Antibody variants against a cyanobacterial helix-turn-helix protein

The target is a helix-turn-helix protein from Cyanobacteriota: MGRAGKALKQVLENYDISQNKLAVALGVRRSVVYRWYHELTDPTAETVAEIATALKSINPEAAAEFIRLYVGDFL

The starting antibody Fv, with heavy (H:) and light (L:) chains each numbered sequentially: VH: QVQLVQSGAEVKKPGASVKVSCKASGYTFTHYDMEWVRQAPRQGLEWMGEIKSAFGTTRLNQKFKDRVTMTRDTSTSTVYMELSSLRSEDTAVYYCARSDSFKGFDYWGQGTLVTVSS VL: DIVMTQTPLSLSVTPGQPASISCRSSQSLVLAPDMTLLYWYLHKPGQPPQLLIYEASNRASGVPDRFSGSGSGTDFTLKISRVEAEDVGVYYCMQIMQFPYTFGGGTKVEIK

Predicted complex (target, then binder):
């Protein structure tokens, strides 16, 4: 599985957003983002919206790309 | 200066509910999760759950999941923990603690003694 | 649940002497080479718990350098190089490797 984590990893790399910066924007421990990034756990559907919101506060284009990568194939 | 101020001590009968508040100041409330930890007399510390201040979503210790509710109010920078169906073994000091992205639970409230007696 | 076992249960220390507290976890707390999810707290009488060490070895802000944390995998140590009167209280280790987060049973430190 790991579709949300895979999308997140690609966006963080492509937009030069550190895992720590995302963790701060979400208000979560850096270990949570680490597990998503390395596909050790996958974000829940509830969490995907929170990630998109946090990414939007950092770079709106990154947030749009995250959603496109996560569910764009189903549109 | 980070500060977490909790509501005052409570005395309850078995079967009642208690709602403890934790008001945060000195930092951006939505950037840190809030944890709840309790300590019964002569016992260690026990994690009850956490709430994301920004989003209101929670992760609860399954020991309490049917009896505990955590909420927050971003306009007052306050989190709440409500424990229902109280038992005598719920007598404890209840702490809120801020969850830092790197440091874990870095600042704690002063604690709220909840006494459950018949 | 990850079980956190602390030893000793209590310590009586002459002021100025070192103290050492052990914490053992039932599972590894290492998520990555530089990310060990182990924390130390001091609970002084009449005060809330205070963070001493985060991620096994990092001192929290304002914590004196006489406190140090070390360890790997499942075995962790908190050392106090010279115990002072203000160090009296109960010391707890905690893990956030997995839910539920769990604490050790505590080590009470007293002055002789």
């Amino acid at each position: 599985m790991g579709r949300a984590g895979k999308a997140l990893k690609q966006v963080l790399e492509n937009y030069d957003i550190s895992q720590n910066k995302l963790a701060v924007a979400l208000g979560v421990r850096r270990s949570v983002v680490y597990r998503w990034y390395h596909e050790l756990t996958d974000p829940t559907a509830e969490t995907v919206a929170e990630i998109a919101t946090a990414l939007k506060s950092i770079n709106p284009e990154a947030a749009a790309e995250f959603i496109r990568l996560y569910v764009g194939d189903f549109l | 200066q980070v500060q977490l101020v909790q509501s005052g001590a409570e005395v309850k009968k078995p079967g009642a509910s208690v709602k403890v508040s934790c008001k945060a100041s000195g930092y951006t409330f939505t950037h840190y999760d809030m944890e709840w930890v309790r300590q019964a007399p002569r016992q260690g510390l026990e994690w009850m759950g956490e709430i994301k201040s920004a989003f209101g979503t929670t992760r609860l210790n399954q020991k309490f999941k049917d009896r505990v509710t955590m909420t927050r109010d971003t306009s007052t920078s306050t989190v709440y923990m409500e424990l229902s169906s109280l038992r005598s073994e719920d007598t404890a000091v209840y702490y809120c603690a801020r969850s830092d992205s790197f440091k874990g639970f870095d600042y704690w409230g002063q604690g709220t003694l909840v006494t459950v007696s018949s | 649940d990850i079980v956190m076992t602390q030893t000793p249960l209590s310590l009586s220390v002459t002021p100025g002497q070192p103290a050492s507290i052990s914490c053992r976890s039932s599972q590894s707390l290492v998520l990555a080479p530089d990310m060990t999810l182990l924390y130390w707290y001091l609970h002084k009488p009449g005060q809330p718990p205070q963070l001493l060490i985060y991620e096994a070895s990092n001192r929290a802000s304002g914590v004196p350098d006489r406190f140090s944390g070390s360890g790997s995998g499942t075995d962790f140590t908190l050392k106090i190089s010279r115990v002072e009167a203000e160090d009296v209280g109960v010391y707890y280790c905690m893990q956030i490797m997995q839910f539920p987060y769990t604490f050790g049973g505590g080590t009470k430190v007293e002055i002789k």

All structures and binding outcomes here are computational predictions, and none has been measured.

1. What does H:Phe55 to Lys do in CDR-H2? Predicted affinity is about the same, so the starting design remains the incumbent. The phenylalanine rests against target Leu26, Glu50 and Thr53, whereas the lysine forms salt bridges with target Glu46 and Glu50. H:Phe102 also gains contact with target Val24. However, H:Lys52 and H:Thr57 lose their bonds to target Glu50, and H:Asp33 loses its backbone hydrogen bond with target Gly27. The gains and losses appear to cancel.

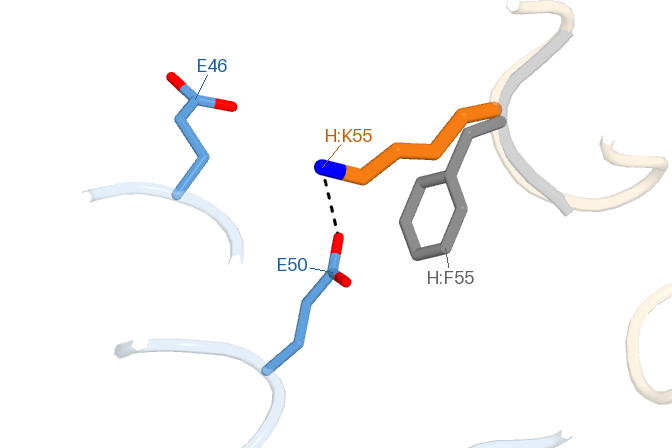
H:Phe55 to Lys near target Glu46 and Glu50, with the old binder laid onto the new pose, the old side chain gray, the new one orange and target residues blue. These views use one predicted model apiece and draw its polar contacts as dashes; the discussion ignores those that don't recur across predictions.

2. How does H:Ser99 to Arg fare in CDR-H3? It is expected to reduce affinity greatly, and the serine stays. Serine hydrogen-bonds to Arg29, in a loop of the target, while the arginine variant cannot be placed reliably on the target. A long, positive side chain would probably both crowd and repel the target's arginine.

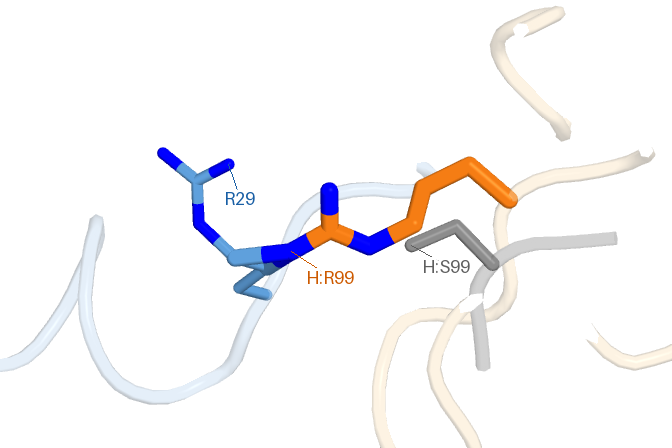
H:Ser99 to Arg, shown with target Arg29.

3. What follows from L:Leu37 to Phe in CDR-L1? The variant comes out far behind in the prediction and is dropped. The leucine lies against Ser31 on a target helix. With phenylalanine there is no dependable model of the complex, but one plausible reading is that the rigid ring needs more room than this spot offers.

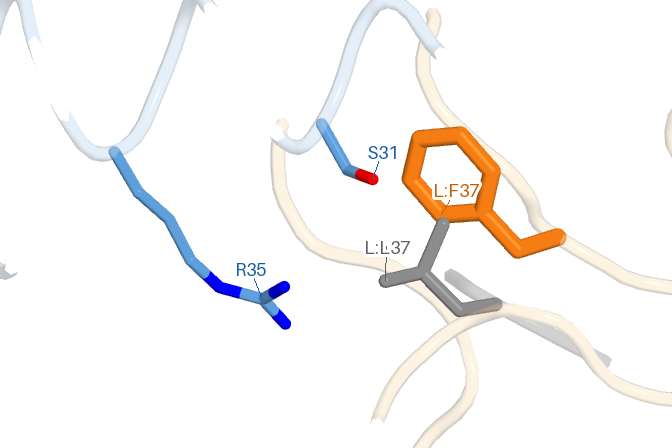
L:Leu37 to Phe beside target Ser31 and Arg35.

4. What is the effect of H:Phe102 to Thr in CDR-H3? Predicted affinity is higher, and this variant becomes the incumbent. Phenylalanine touches target Asn20 and Arg30, and threonine keeps only the latter contact. H:His31 now meets target Val24, and H:Ser101 trades a hydrogen bond to the backbone of target Val28 for one to target Asn20. L:Asp34 loses its backbone hydrogen bond to target Arg30. Removing the ring may let neighbouring residues settle more favorably overall.

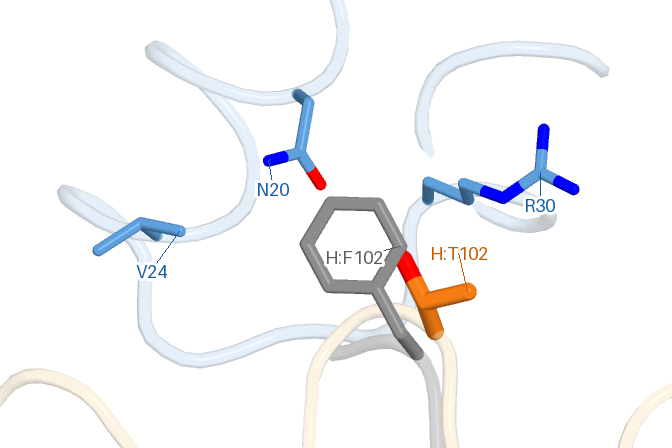
H:Phe102 to Thr with target Asn20, Val24 and Arg30.

5. Does L:Ile96 to Thr, in CDR-L3, make a difference? The predicted effect is positive, and the edit is carried forward. Both side chains sit against target Arg29, so the contacts alone do not explain the gain. Threonine keeps the branched shape but is smaller and more polar, which may suit the surroundings of a charged group.

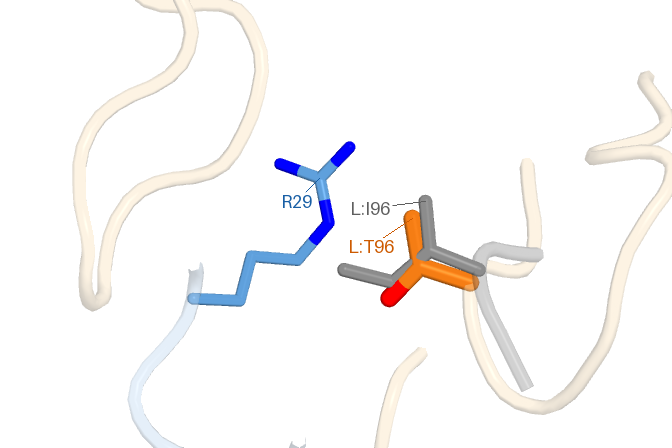
L:Ile96 to Thr next to target Arg29.

6. How does H:His31 to Val, in CDR-H1, compare with the incumbent? It is predicted to be harmful, so histidine is retained. Either residue contacts Val24 on a target helix, and no altered contact accounts for the decline. Pairing valine with valine looks reasonable on hydrophobic grounds, but histidine's longer reach or polar ring may fit this site better.

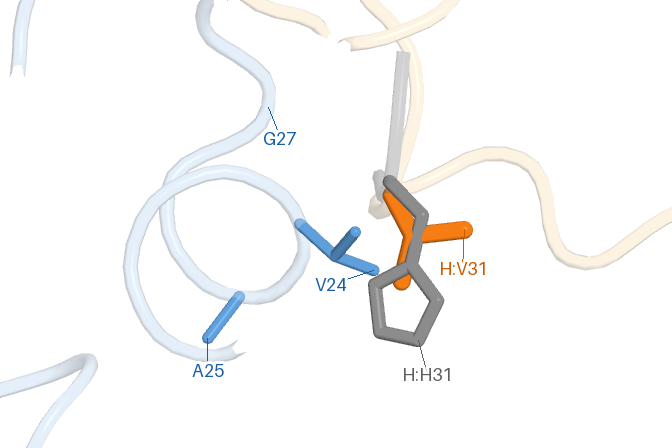
H:His31 to Val with target Val24, Ala25 and Gly27.

7. What happens with L:Met35 to Leu in CDR-L1? Predicted affinity is lower, and the incumbent stands. Methionine stretches across target Arg30, Ser31 and Tyr34, while leucine reaches only the serine and tyrosine. Although the two side chains are similar in size and both hydrophobic, the flexible, unbranched one seems better able to follow this helical surface.

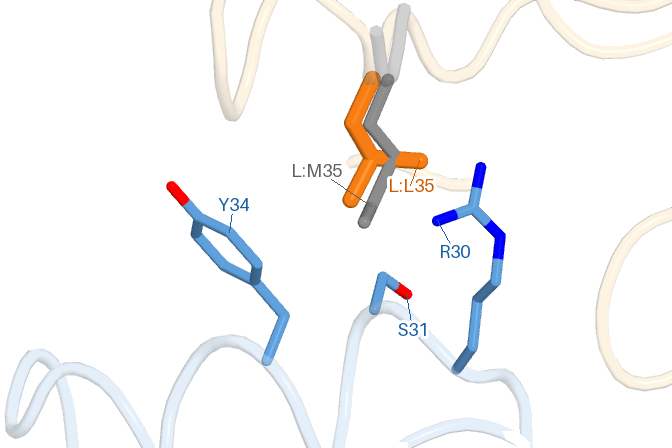
L:Met35 to Leu alongside target Arg30, Ser31 and Tyr34.

8. Where does L:Leu31 to Tyr, also in CDR-L1, leave the design? The predicted effect is strongly negative, and the edit is discarded. Leucine nestles against target Ser31, Tyr34 and Arg35. The tyrosine variant yields no trustworthy binding arrangement, so its contacts are unknown. Its longer aromatic side chain may simply not fit against the helix.

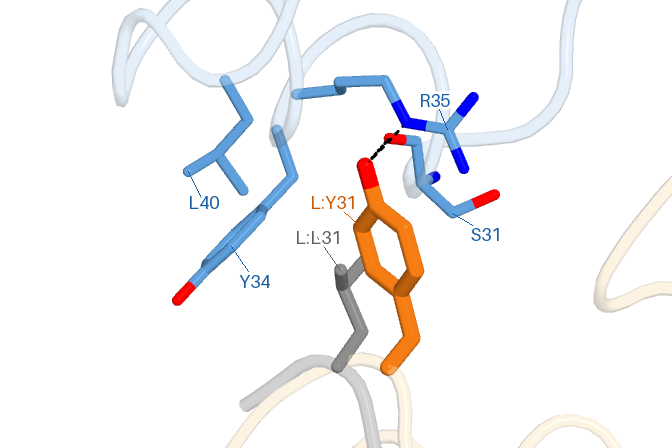
L:Leu31 to Tyr with target Ser31, Tyr34, Arg35 and Leu40.

9. What comes of L:Tyr101 to Leu in CDR-L3? It is expected to enhance affinity and joins the incumbent. Tyrosine both presses against target Arg29 and hydrogen-bonds to it, whereas leucine only grazes it. That loss of contact does not explain an improvement. Possibly the smaller residue leaves the arginine more room to sit with its salt-bridge partners, H:Glu35 and H:Glu50.

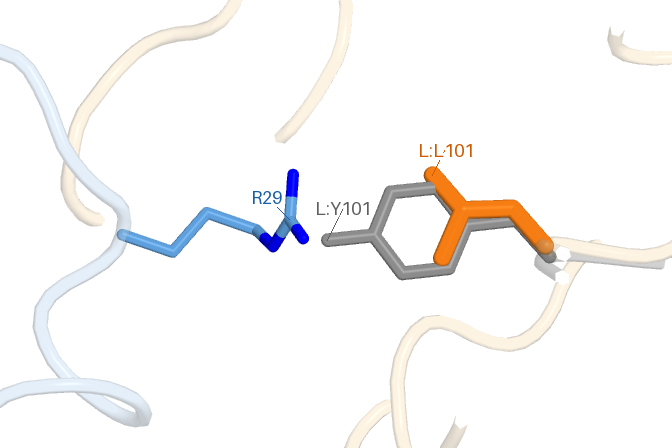
L:Tyr101 to Leu near target Arg29.

10. How does the design respond to H:Tyr32 to His in CDR-H1? It comes out ahead in the prediction, giving a new incumbent. Neither ring makes more than glancing contact with target Gly27. The differences lie nearby, where H:Asp33 now sits against that glycine and H:Lys52 loses contact with target Val28. The benefit may therefore be indirect, through a small adjustment of the binder's loop.

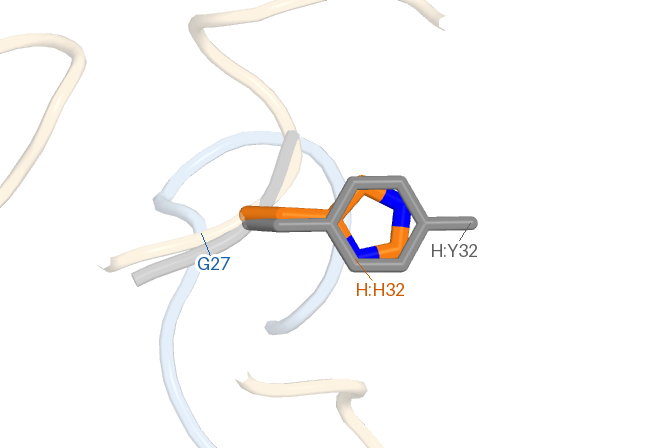
H:Tyr32 to His beside target Gly27.

11. Does L:Phe99 to Met, in CDR-L3, make a difference? It is predicted to be harmless but no real help, so phenylalanine stays. Both residues only skim target Arg29, although L:Leu101 makes fuller contact with that arginine in the variant. The position seems peripheral enough to accept either hydrophobic side chain.

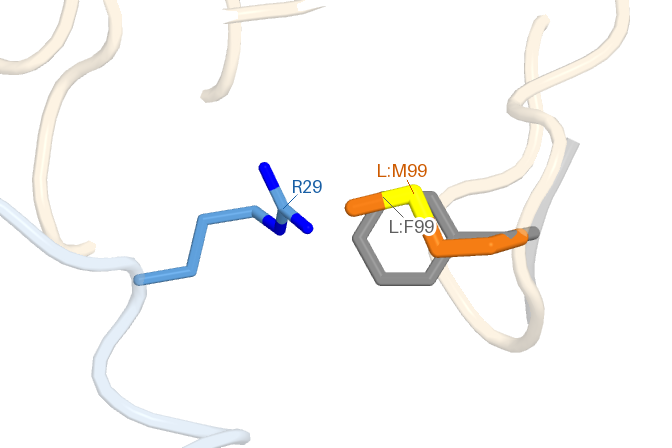
L:Phe99 to Met, shown with target Arg29.

12. What does H:Lys52 to Asn do in CDR-H2? Predicted affinity is essentially unchanged, and the incumbent keeps its lysine. A salt bridge with target Glu50 gives way to a hydrogen bond from asparagine to the backbone of target Leu26. Meanwhile, packing is lost between H:Asp33 and target Gly27, and between H:Phe55 and target Leu26. The new bond may roughly offset what is given up.

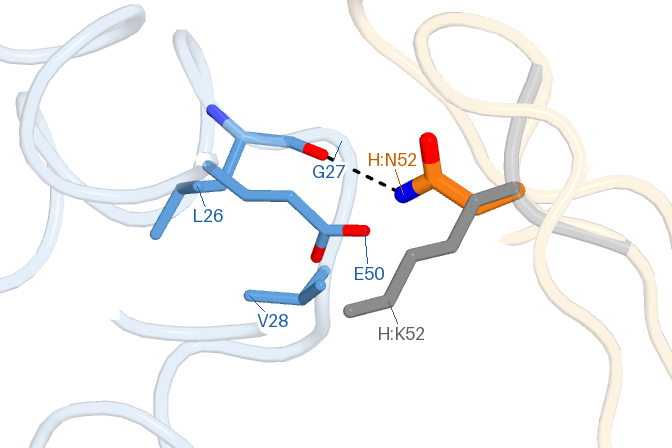
H:Lys52 to Asn with target Leu26, Gly27, Val28 and Glu50.

13. How does L:Glu55 to Lys fare in CDR-L2? It is predicted to be very harmful and is not kept. The glutamate forms a salt bridge with target Arg30, and with lysine the prediction finds no convincing way to seat the antibody. Reversing the charge most likely turns an attraction into a repulsion.

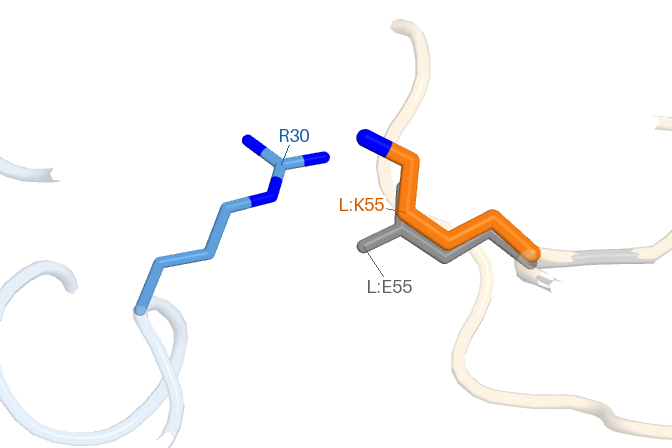
L:Glu55 to Lys near target Arg30, with the variant laid onto the earlier design's pose.

14. What is the effect of L:Thr96 to Trp in CDR-L3? Predicted affinity is much lower, so threonine remains. Tryptophan still touches target Arg29, and L:Phe99 closes in on it too, but the arginine loses its salt bridges with H:Glu35 and H:Glu50. Packing between H:Asp33 and target Gly27 also disappears. The bulky ring probably disturbs the arginine's charge pairing, consistent with the predicted order here of threonine, then isoleucine, then tryptophan.

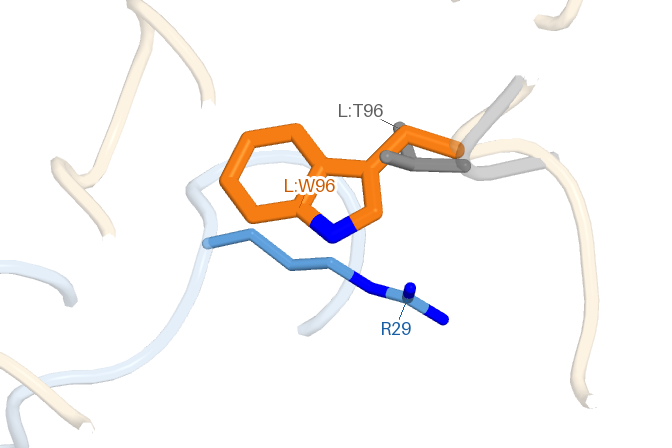
L:Thr96 to Trp next to target Arg29.

15. What happens with H:Asp33 to Gly in CDR-H1? The edit is predicted to be helpful and is adopted. Glycine gives up the aspartate's packing against target Gly27 but keeps the backbone-to-backbone hydrogen bond, which needs no side chain. H:Lys52 also regains contact with target Val28. Less bulk, or the removal of a charge that is costly to bury, may let the target loop fit more comfortably.

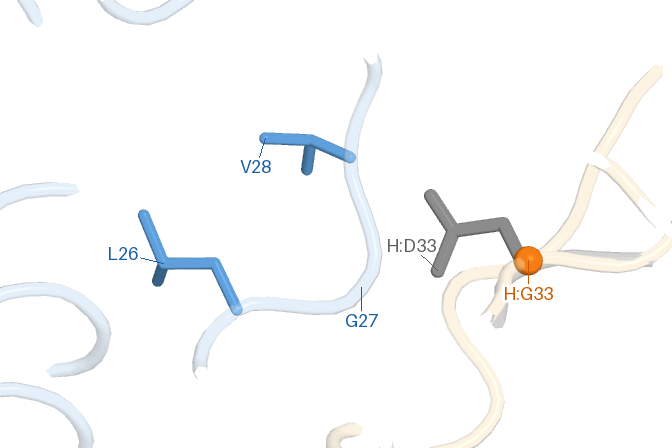
H:Asp33 to Gly with target Leu26, Gly27 and Val28.

The best design overall is the incumbent after trial 15, which comes out far ahead of the start in the prediction and has a confidently modelled interface. It combines H:Tyr32 to His, H:Asp33 to Gly, H:Phe102 to Thr, L:Ile96 to Thr and L:Tyr101 to Leu.

Its sequence is: VH: QVQLVQSGAEVKKPGASVKVSCKASGYTFTHHGMEWVRQAPRQGLEWMGEIKSAFGTTRLNQKFKDRVTMTRDTSTSTVYMELSSLRSEDTAVYYCARSDSTKGFDYWGQGTLVTVSS VL: DIVMTQTPLSLSVTPGQPASISCRSSQSLVLAPDMTLLYWYLHKPGQPPQLLIYEASNRASGVPDRFSGSGSGTDFTLKISRVEAEDVGVYYCMQTMQFPLTFGGGTKVEIK

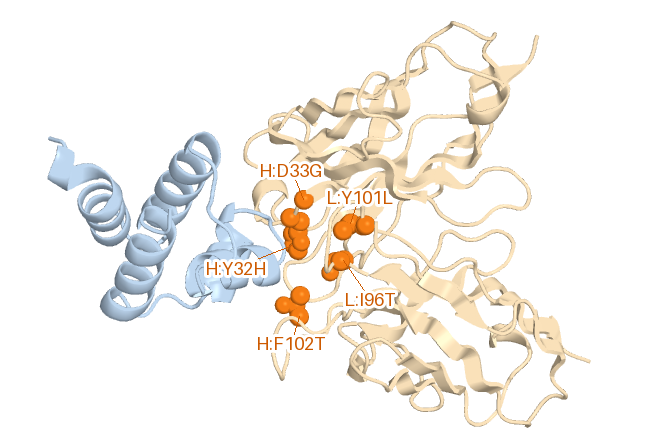
The whole final complex, with the target pale blue, the binder pale orange and the side chains that differ from the start as orange spheres.

What, then, does this target want from a binder? The predictions favor acidic partners for its adjacent arginines, with H:Glu35 and H:Glu50 meeting target Arg29 and L:Glu55 meeting target Arg30. Around these pairs they favor side chains of modest size, namely H:Ser99, H:Thr102, L:Thr96 and L:Leu101. Backbone hydrogen bonds join H:Gly33 to target Gly27 and H:Ser101 to target Arg30, and the CDR-H1 histidines H:His31 and H:His32 are preferred to the alternatives tried.

Along the target helix bearing Ser31 and Tyr34, the predictions favor nonaromatic hydrophobic residues, as in L:Leu31, L:Met35 and L:Leu37. There is more latitude near target Glu50, where H:Lys52 and H:Phe55 each tolerate a change of chemistry, and at the peripheral L:Phe99. The predictions argue against positive charge in place of H:Ser99 or L:Glu55, and against large rings in place of L:Leu31, L:Leu37 or L:Thr96.